Tuning a minibinder against the effector binding domain of a Nitratireductor transcription activator

The starting design is a 70-residue helical minibinder that lays its second helix across the effector binding domain of a bacterial transcription activator from Nitratireductor, with its first and fourth helices touching on either side. Nothing here rests on a binding experiment: every structure and outcome is computed.

Target sequence: MNFELTERDAQTLFGMIWQGSHEEAARGEVKKVISLMEALRQKAVAAVGEDGGEYEHSGLIGISRNDRPYGFRYLVALPAALAAHVSHEDMRGHDFPRMSFATAWHGAEDGDVFSHYQSMSDWIEAQGLQWARRVLHHREEYTAPAILQGAPVLRLMMPVEKS

Starting design: SLSPIAQKVIDKLKELSKKFGPLPAVVQFFIFMKVKNSDEKSLEEFLKKLKASKSYDEVVKVVDEFLNSR

Backbone model:
């Protein structure tokens, strides 16, 4: 597995927030929000043309915060470049500061993500870093629409800071 | 790394995922971070309930209880 330290500049991400229990998420409620946002992404891609269709650079962004006693909040957003080309009454702008992430690719052949997070946590510590939880807890960048079909295929991103 | 009991919990979750289907990736992240930061007694109790699970729905309920625990 290859890990890297990745920066994301301060940005406004436009999307929809889902909030609910871990059980509701596991029963498909998060997938419903992802499906709605994927439809909007496809509209935006059509408006931009063929260069906007490369999913690796134009995929959905998932951001979680587990700041409640029960369940979590999950933002599903468009990359800024695509958000300018669609509108929806339930989309909102969400501001994020410049952040650093420990990052790894997770493909369909990797199965569950537990091994990646185990190795990523070890790598973070080896870099003299720690999990940063002040703004968000976890970021996912989707690399293919196959996430609607089960196995996760995404860029895993843990926010980090100096220990 | 993970304690021996934490590793057993993760291994069981992988087995259950192959058998009944995976939990959403975001939920798997929260499970991993909670397992890493849980004491041995909590993990032994969680493992016992995971071993007794016979369906995706039962795994979901056990996981939800664990993630909502202190």
């Amino acid at each position: 597995m290859n890990f890297e330290l990745t920066e994301r500049d301060a940005q406004t991400l436009f999307g929809m927030i889902w909030q609910g229990s871990h059980e509701e998420a596991a029963r498909g409620e998060v997938k419903k929000v992802i499906s709605l946002m994927e439809a909007l992404r496809q509209k935006a891609v059509a408006a931009v043309g063929e260069d906007g269709g490369e999913y690796e650079h134009s995929g959905l962004i998932g951001i979680s915060r587990n700041d409640r006693p029960y369940g979590f909040r999950y933002l599903v957003a468009l990359p800024a470049a695509l958000a300018a080309h669609v509108s929806h009454e339930d989309m909102r702008g969400h501001d994020f500061p410049r952040m650093s992430f420990a990052t790894a690719w997770h493909g369909a052949e990797d199965g569950d993500v537990f091994s990646h997070y185990q190795s990523m946590s070890d790598w973070i510590e080896a870099q003299g870093l720690q999990w940063a939880r002040r703004v968000l807890h976890h970021r996912e960048e989707y690399t293919a629409p196959a996430i609607l079909q089960g196995a996760p295929v995404l860029r895993l991103m843990m926010p980090v800071e100096k220990s | 790394s993970l304690s021996p009991i934490a590793q057993k919990v993760i291994d069981k979750l992988k087995e259950l995922s192959k058998k009944f289907g995976p939990l959403p990736a975001v939920v798997q992240f929260f499970i991993f971070m909670k397992v890493k930061n849980s004491d041995e007694k909590s993990l032994e109790e969680f493992l016992k309930k995971l071993k007794a699970s016979k369906s995706y729905d039962e795994v979901v309920k056990v996981v939800d209880e664990f993630l909502n625990s202190r």

On helix 2, the binder's Phe29 sits among the target's Tyr117, Trp131, His137, His138 and Met158, while Val26, Val27 and Phe30 gather around target Phe72. Binder helix 1 lies against the target helix carrying Phe114 and Gln118, and helix 4 meets the target's His22, Glu23, Ala26 and Tyr70.

The first candidate, Q7L+V26L, ranks far worse than the start. In helix 1, Gln7 hydrogen-bonds to target Gln118, which leucine can only graze. Leu26 keeps valine's contacts with target Phe72 and Tyr74, but the backbone hydrogen bond to target Glu140 disappears, perhaps because the longer side chain shifts helix 2. Either mutation could be responsible.

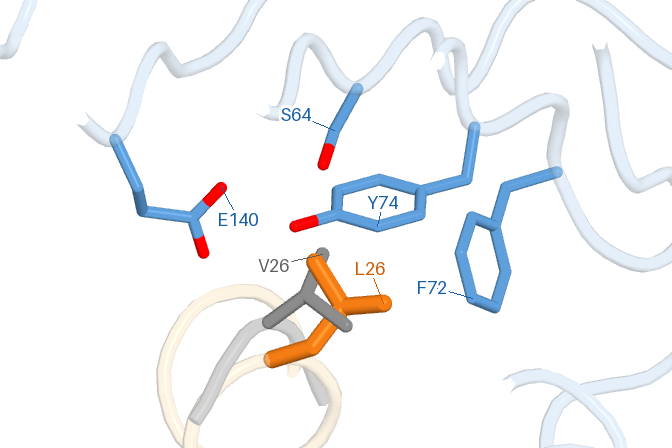
V26L beside target Phe72, Tyr74 and Glu140, with the old side chain gray, the new one orange and target residues blue. In every panel, a dashed line is a polar contact in that particular model; a bond that most other predictions lack is treated as absent in the text.

Q28F+N68S is predicted to impair binding. Gln28 in helix 2 both packs against the target and hydrogen-bonds to its Val113 backbone. Phenylalanine still touches target Val113 and Phe114, but gives up that bond and the contact with Asp112. Since Ser68 keeps asparagine's contact with target Tyr70, position 28 is the likelier cause.

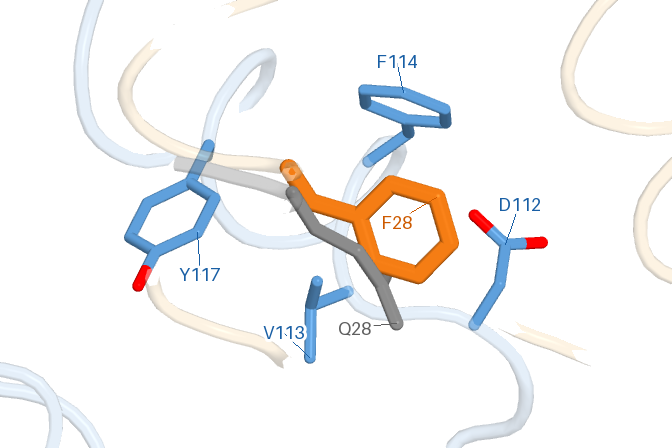
Q28F with target Asp112, Val113, Phe114 and Tyr117.

F32R is expected to be a much weaker binder. Phe32 in helix 2 rests on target Tyr117, Gln118 and Ser121. Arginine leaves Ser121 and hydrogen-bonds to Gln118, which loses its bond to binder Gln7. Even a new salt bridge from binder Lys14 to target Asp112 does not compensate, suggesting that a charge is poorly accommodated at position 32.

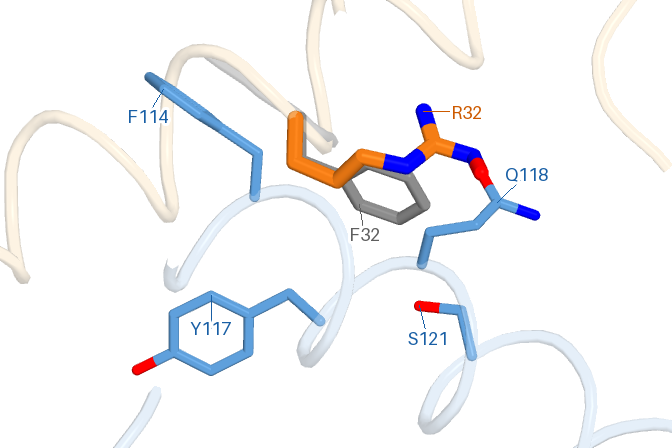
F32R with target Phe114, Tyr117, Gln118 and Ser121.

I31D+F32N also ranks far worse, and the complex cannot be modelled with confidence. In the starting design, Ile31 covers target Phe114 and Phe32 lies against target Tyr117. Making both polar, and one charged, plausibly removes the hydrophobic surface that seats this side of helix 2.

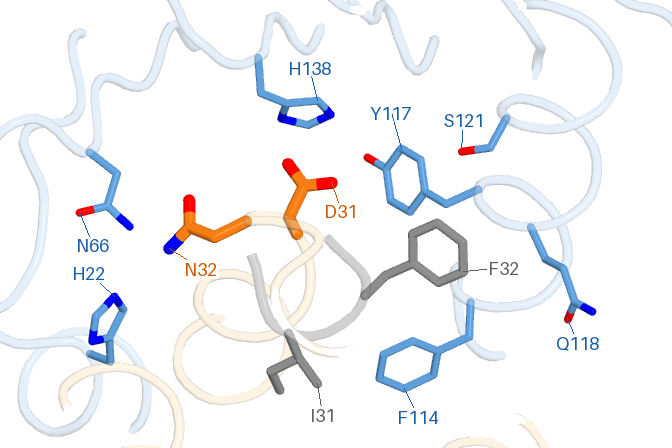
I31D+F32N overlaid on the starting pose, near target Phe114, Tyr117, Gln118 and Ser121.

A25T is predicted to improve binding and becomes the current lead. Near the beginning of helix 2, alanine touches only target Val113. Threonine keeps that contact and reaches target Glu140, while binder Lys14 settles against target Asp112. A small side chain with both a methyl and a hydroxyl seems well matched to this partly nonpolar, partly acidic spot.

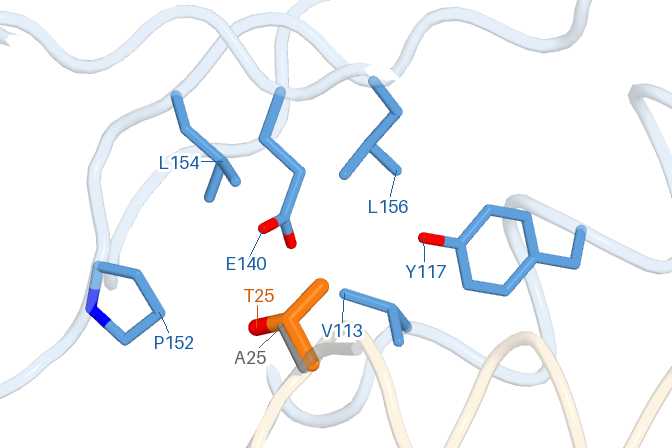
A25T among target Val113, Tyr117, Glu140 and Pro152.

L2Q+L23Y is predicted to diminish binding sharply relative to the new lead. Both are loop positions. Gln2 adds a hydrogen bond to leucine's contact with target Gln118, and Tyr23 rests on target Ala26, which Leu23 only brushes. Binder Ser1 does lose its backbone hydrogen bond to target Asp122, but the contacts hardly explain so large a drop.

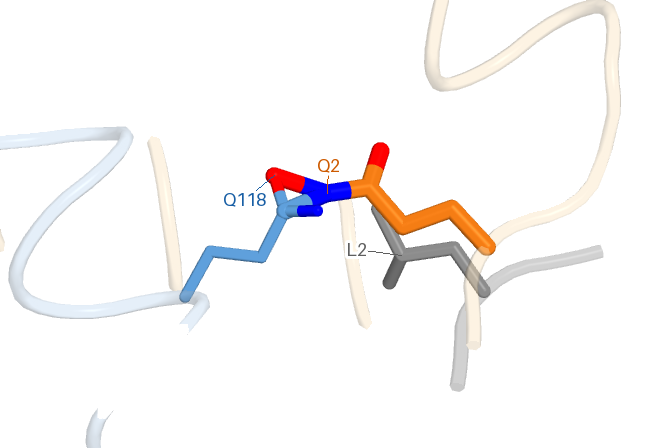
L2Q beside target Gln118.

V60I ranks level with the current lead and is not kept. In helix 4, isoleucine touches the same target residues as valine, Glu23 and Ala26, so the extra carbon finds no new partner. Binder Lys14 slips off target Asp112 at no apparent net cost.

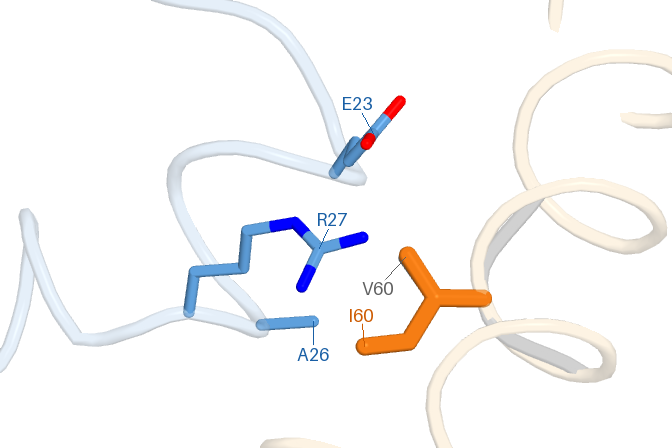
V60I with target Glu23, Ala26 and Arg27.

K12A leaves predicted binding essentially unchanged, and the lead stands. Neither lysine nor alanine at this helix 1 position keeps a contact with the target. Elsewhere, binder Asp64 loses a hydrogen bond to the target's His22 backbone without evident consequence.

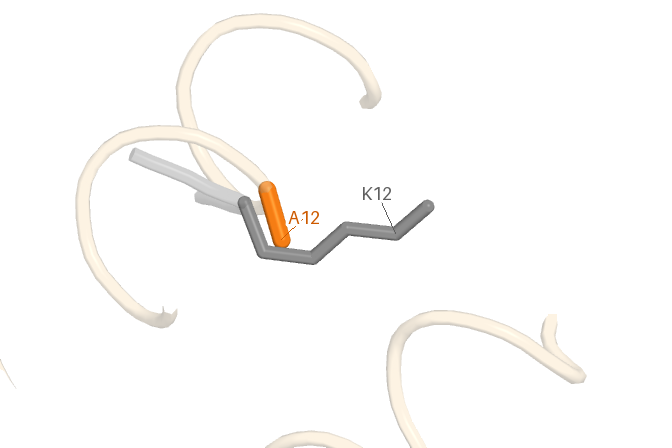
K12A, with no target residue near enough to be drawn.

P22Q+F32I is expected to be a stronger binder and takes over as the current lead. In the loop before helix 2, proline makes no lasting target contact, whereas glutamine lies against target Asp112. Ile32 keeps target Tyr117 and Gln118, exchanging Ser121 for Phe114. Binder Val26 gains target His138, Lys36 moves its salt bridge from target Glu125 to Asp122, and Gln7 lets go of target Gln118. The credit cannot be divided, but position 32 appears to need nonpolar character more than a ring.

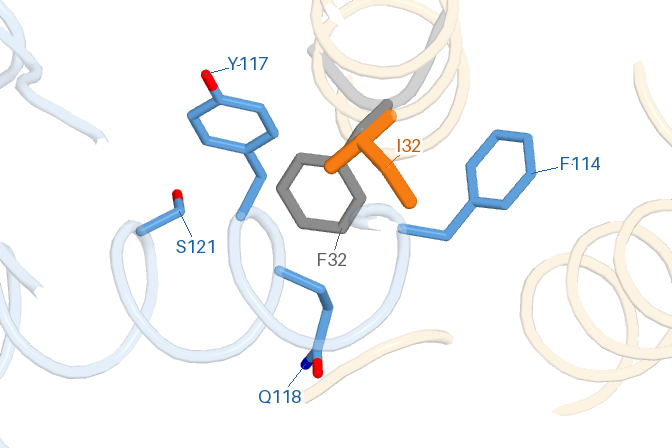
F32I with target Phe114, Tyr117, Gln118 and Ser121.

I10V+L67N is predicted to boost binding further, and both mutations join the lead. The shorter Val10 in helix 1 only skims target Phe114, on which isoleucine packs. In helix 4, Asn67 preserves leucine's contact with target His22 and adds a hydrogen bond to it. Binder Phe30 also reaches His22, Asn68 bonds to the target's Gly71 backbone, and Gln7 recovers its bond to target Gln118. These gains may outweigh the loosened contacts, though neither mutation is tested alone.

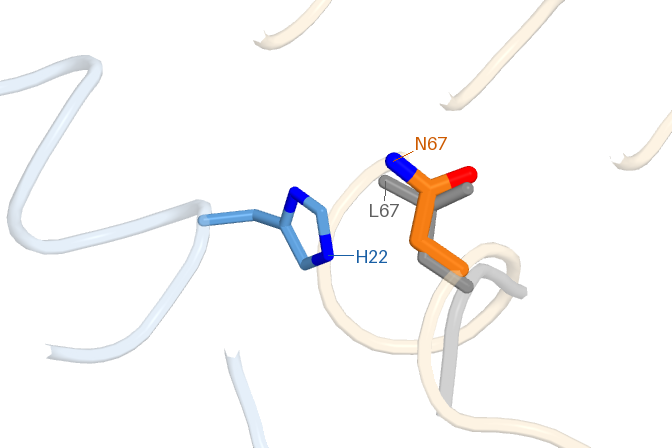
L67N beside target His22.

F29L ranks far worse, with no reliable placement of the binder on the target. In the lead, the Phe29 ring is surrounded by target Tyr117, Trp131, His137, His138 and Met158. Leucine is hydrophobic too, but smaller and not flat, so this largely aromatic pocket probably depends on the ring's size and shape.

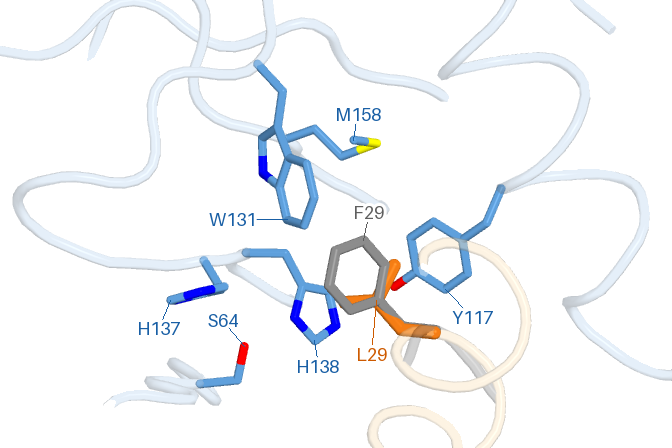
F29L overlaid on the lead's pose, among target Tyr117, Trp131, His137, His138 and Met158.

V10W+D64Y is predicted to impair binding severely. Trp10 presses on target Phe114, Ser115 and Gln118, which valine merely skims, but binder Gln7 and Lys14 lose their hydrogen bonds to Gln118 and Ser115. In helix 4, Asp64 bonds to target Tyr70 and the backbone of His22 and Glu23. Tyrosine removes a like-charge approach to Glu23 and touches target Ser21, yet makes none of those bonds. Bulk at either site may be disrupting polar contacts.

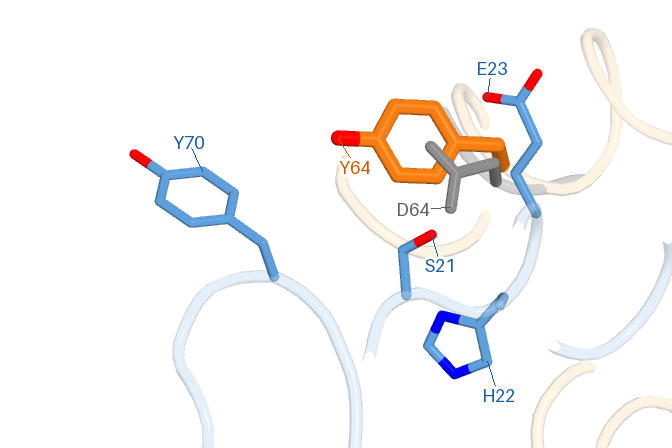
D64Y with target Ser21, His22, Glu23 and Tyr70.

With V60N+N67Y, predicted binding stays about the same, and neither mutation is retained. Asn60 gives up valine's contact with target Arg27 but hydrogen-bonds to the target's Glu23 backbone. Tyr67 still rests on target His22 and moves its hydrogen bond to target Asn66. Binder Asp57 loses a salt bridge to Arg27, while Lys61 escapes that residue's like charge. Gains and losses seem to cancel.

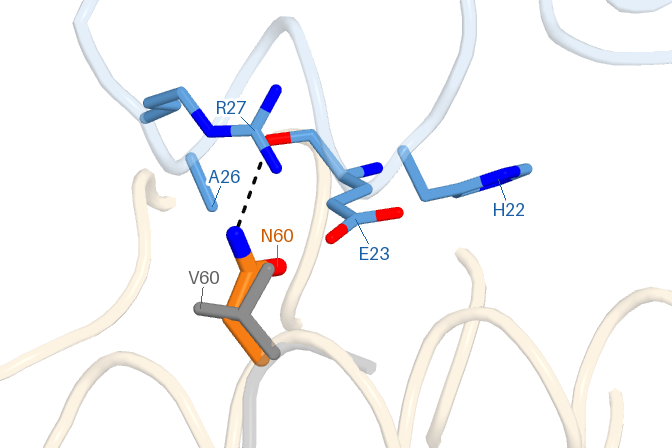
V60N with target His22, Glu23, Ala26 and Arg27.

L13E+F30L is expected to be a far weaker binder. Glu13 in helix 1 still touches target Phe114, but offers that ring a charge in place of leucine's hydrocarbon. Leu30 keeps target Asn66 and Phe72 while losing phenylalanine's reach to His22, Ser64 and His137. Binder Gln28 also loses its bond to the target's Val113 backbone. Both mutations look costly, and their effects cannot be separated.

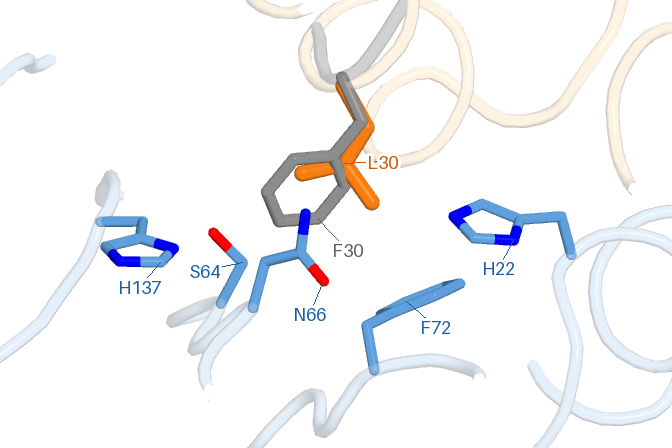
F30L among target His22, Ser64, Asn66, Phe72 and His137.

K14E+P24A ranks far worse and yields no trustworthy model of the complex. In the lead, Lys14 forms a salt bridge with target Asp112 and a hydrogen bond with Ser115, so glutamate would be expected to turn attraction into repulsion. Pro24 rests on target Ala26 and may stiffen the loop entering helix 2, so its loss could matter too.

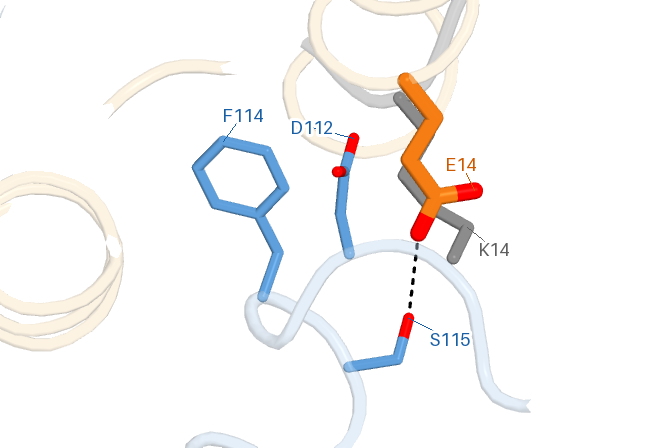
K14E with target Asp112, Phe114 and Ser115.

K36E ranks about even with the current lead and is not adopted. Lys36 in helix 2 touches target Ser121 and pairs with Asp122. Glutamate drops the salt bridge and hydrogen-bonds to Ser121 instead. Binder Gln7 and Gln28 also lose bonds, to target Gln118 and the Phe114 backbone. This salt bridge appears dispensable, perhaps because it lies at the rim of the interface.

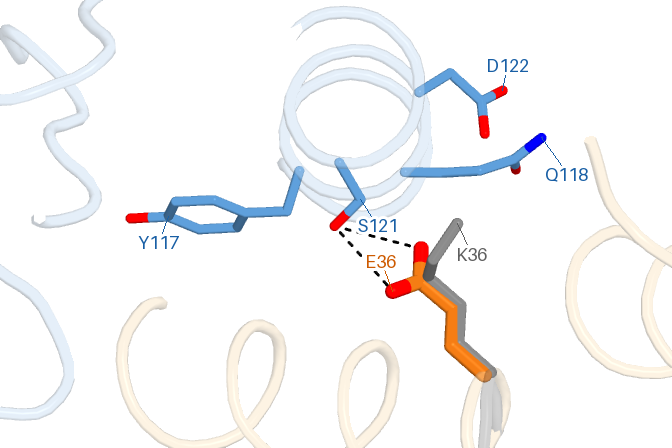
K36E with target Tyr117, Gln118, Ser121 and Asp122.

The best design overall carries I10V+P22Q+A25T+F32I+L67N. It ranks far better than the start, and its interface is modelled with confidence.

Final design: SLSPIAQKVVDKLKELSKKFGQLPTVVQFFIIMKVKNSDEKSLEEFLKKLKASKSYDEVVKVVDEFNNSR

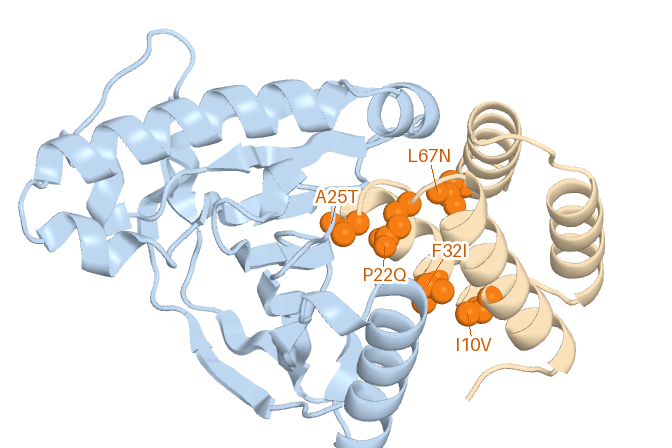
The whole final complex, with the target pale blue, the binder pale orange and side chains that differ from the start as orange spheres.

The predictions favor a binder anchored by a hydrophobic helix 2. Its clearest requirement is phenylalanine at 29, in the pocket around target Tyr117 and Trp131. Position 32 should stay nonpolar, and threonine beats alanine at 25, where in the final model it hydrogen-bonds to target Glu140 and Tyr142. Paired mutations argue, less directly, for keeping Val26 and Phe30 against target Phe72, and hydrophobic side chains at 13 and 31 against target Phe114.

Around this core, the models favor polar side chains with specific partners: binder Lys14 and Gln22 near target Asp112, Gln28 on the target's Val113 backbone, and Asp64 and Asn67 beside target His22. Binder positions 12, 36 and 60 tolerate the changes tried. The things to avoid are a charge at 32, leucine in place of the ring at 29 and, more tentatively, an acid at 13, 14 or 31 or a bulky aromatic at 10, 23, 28 or 64.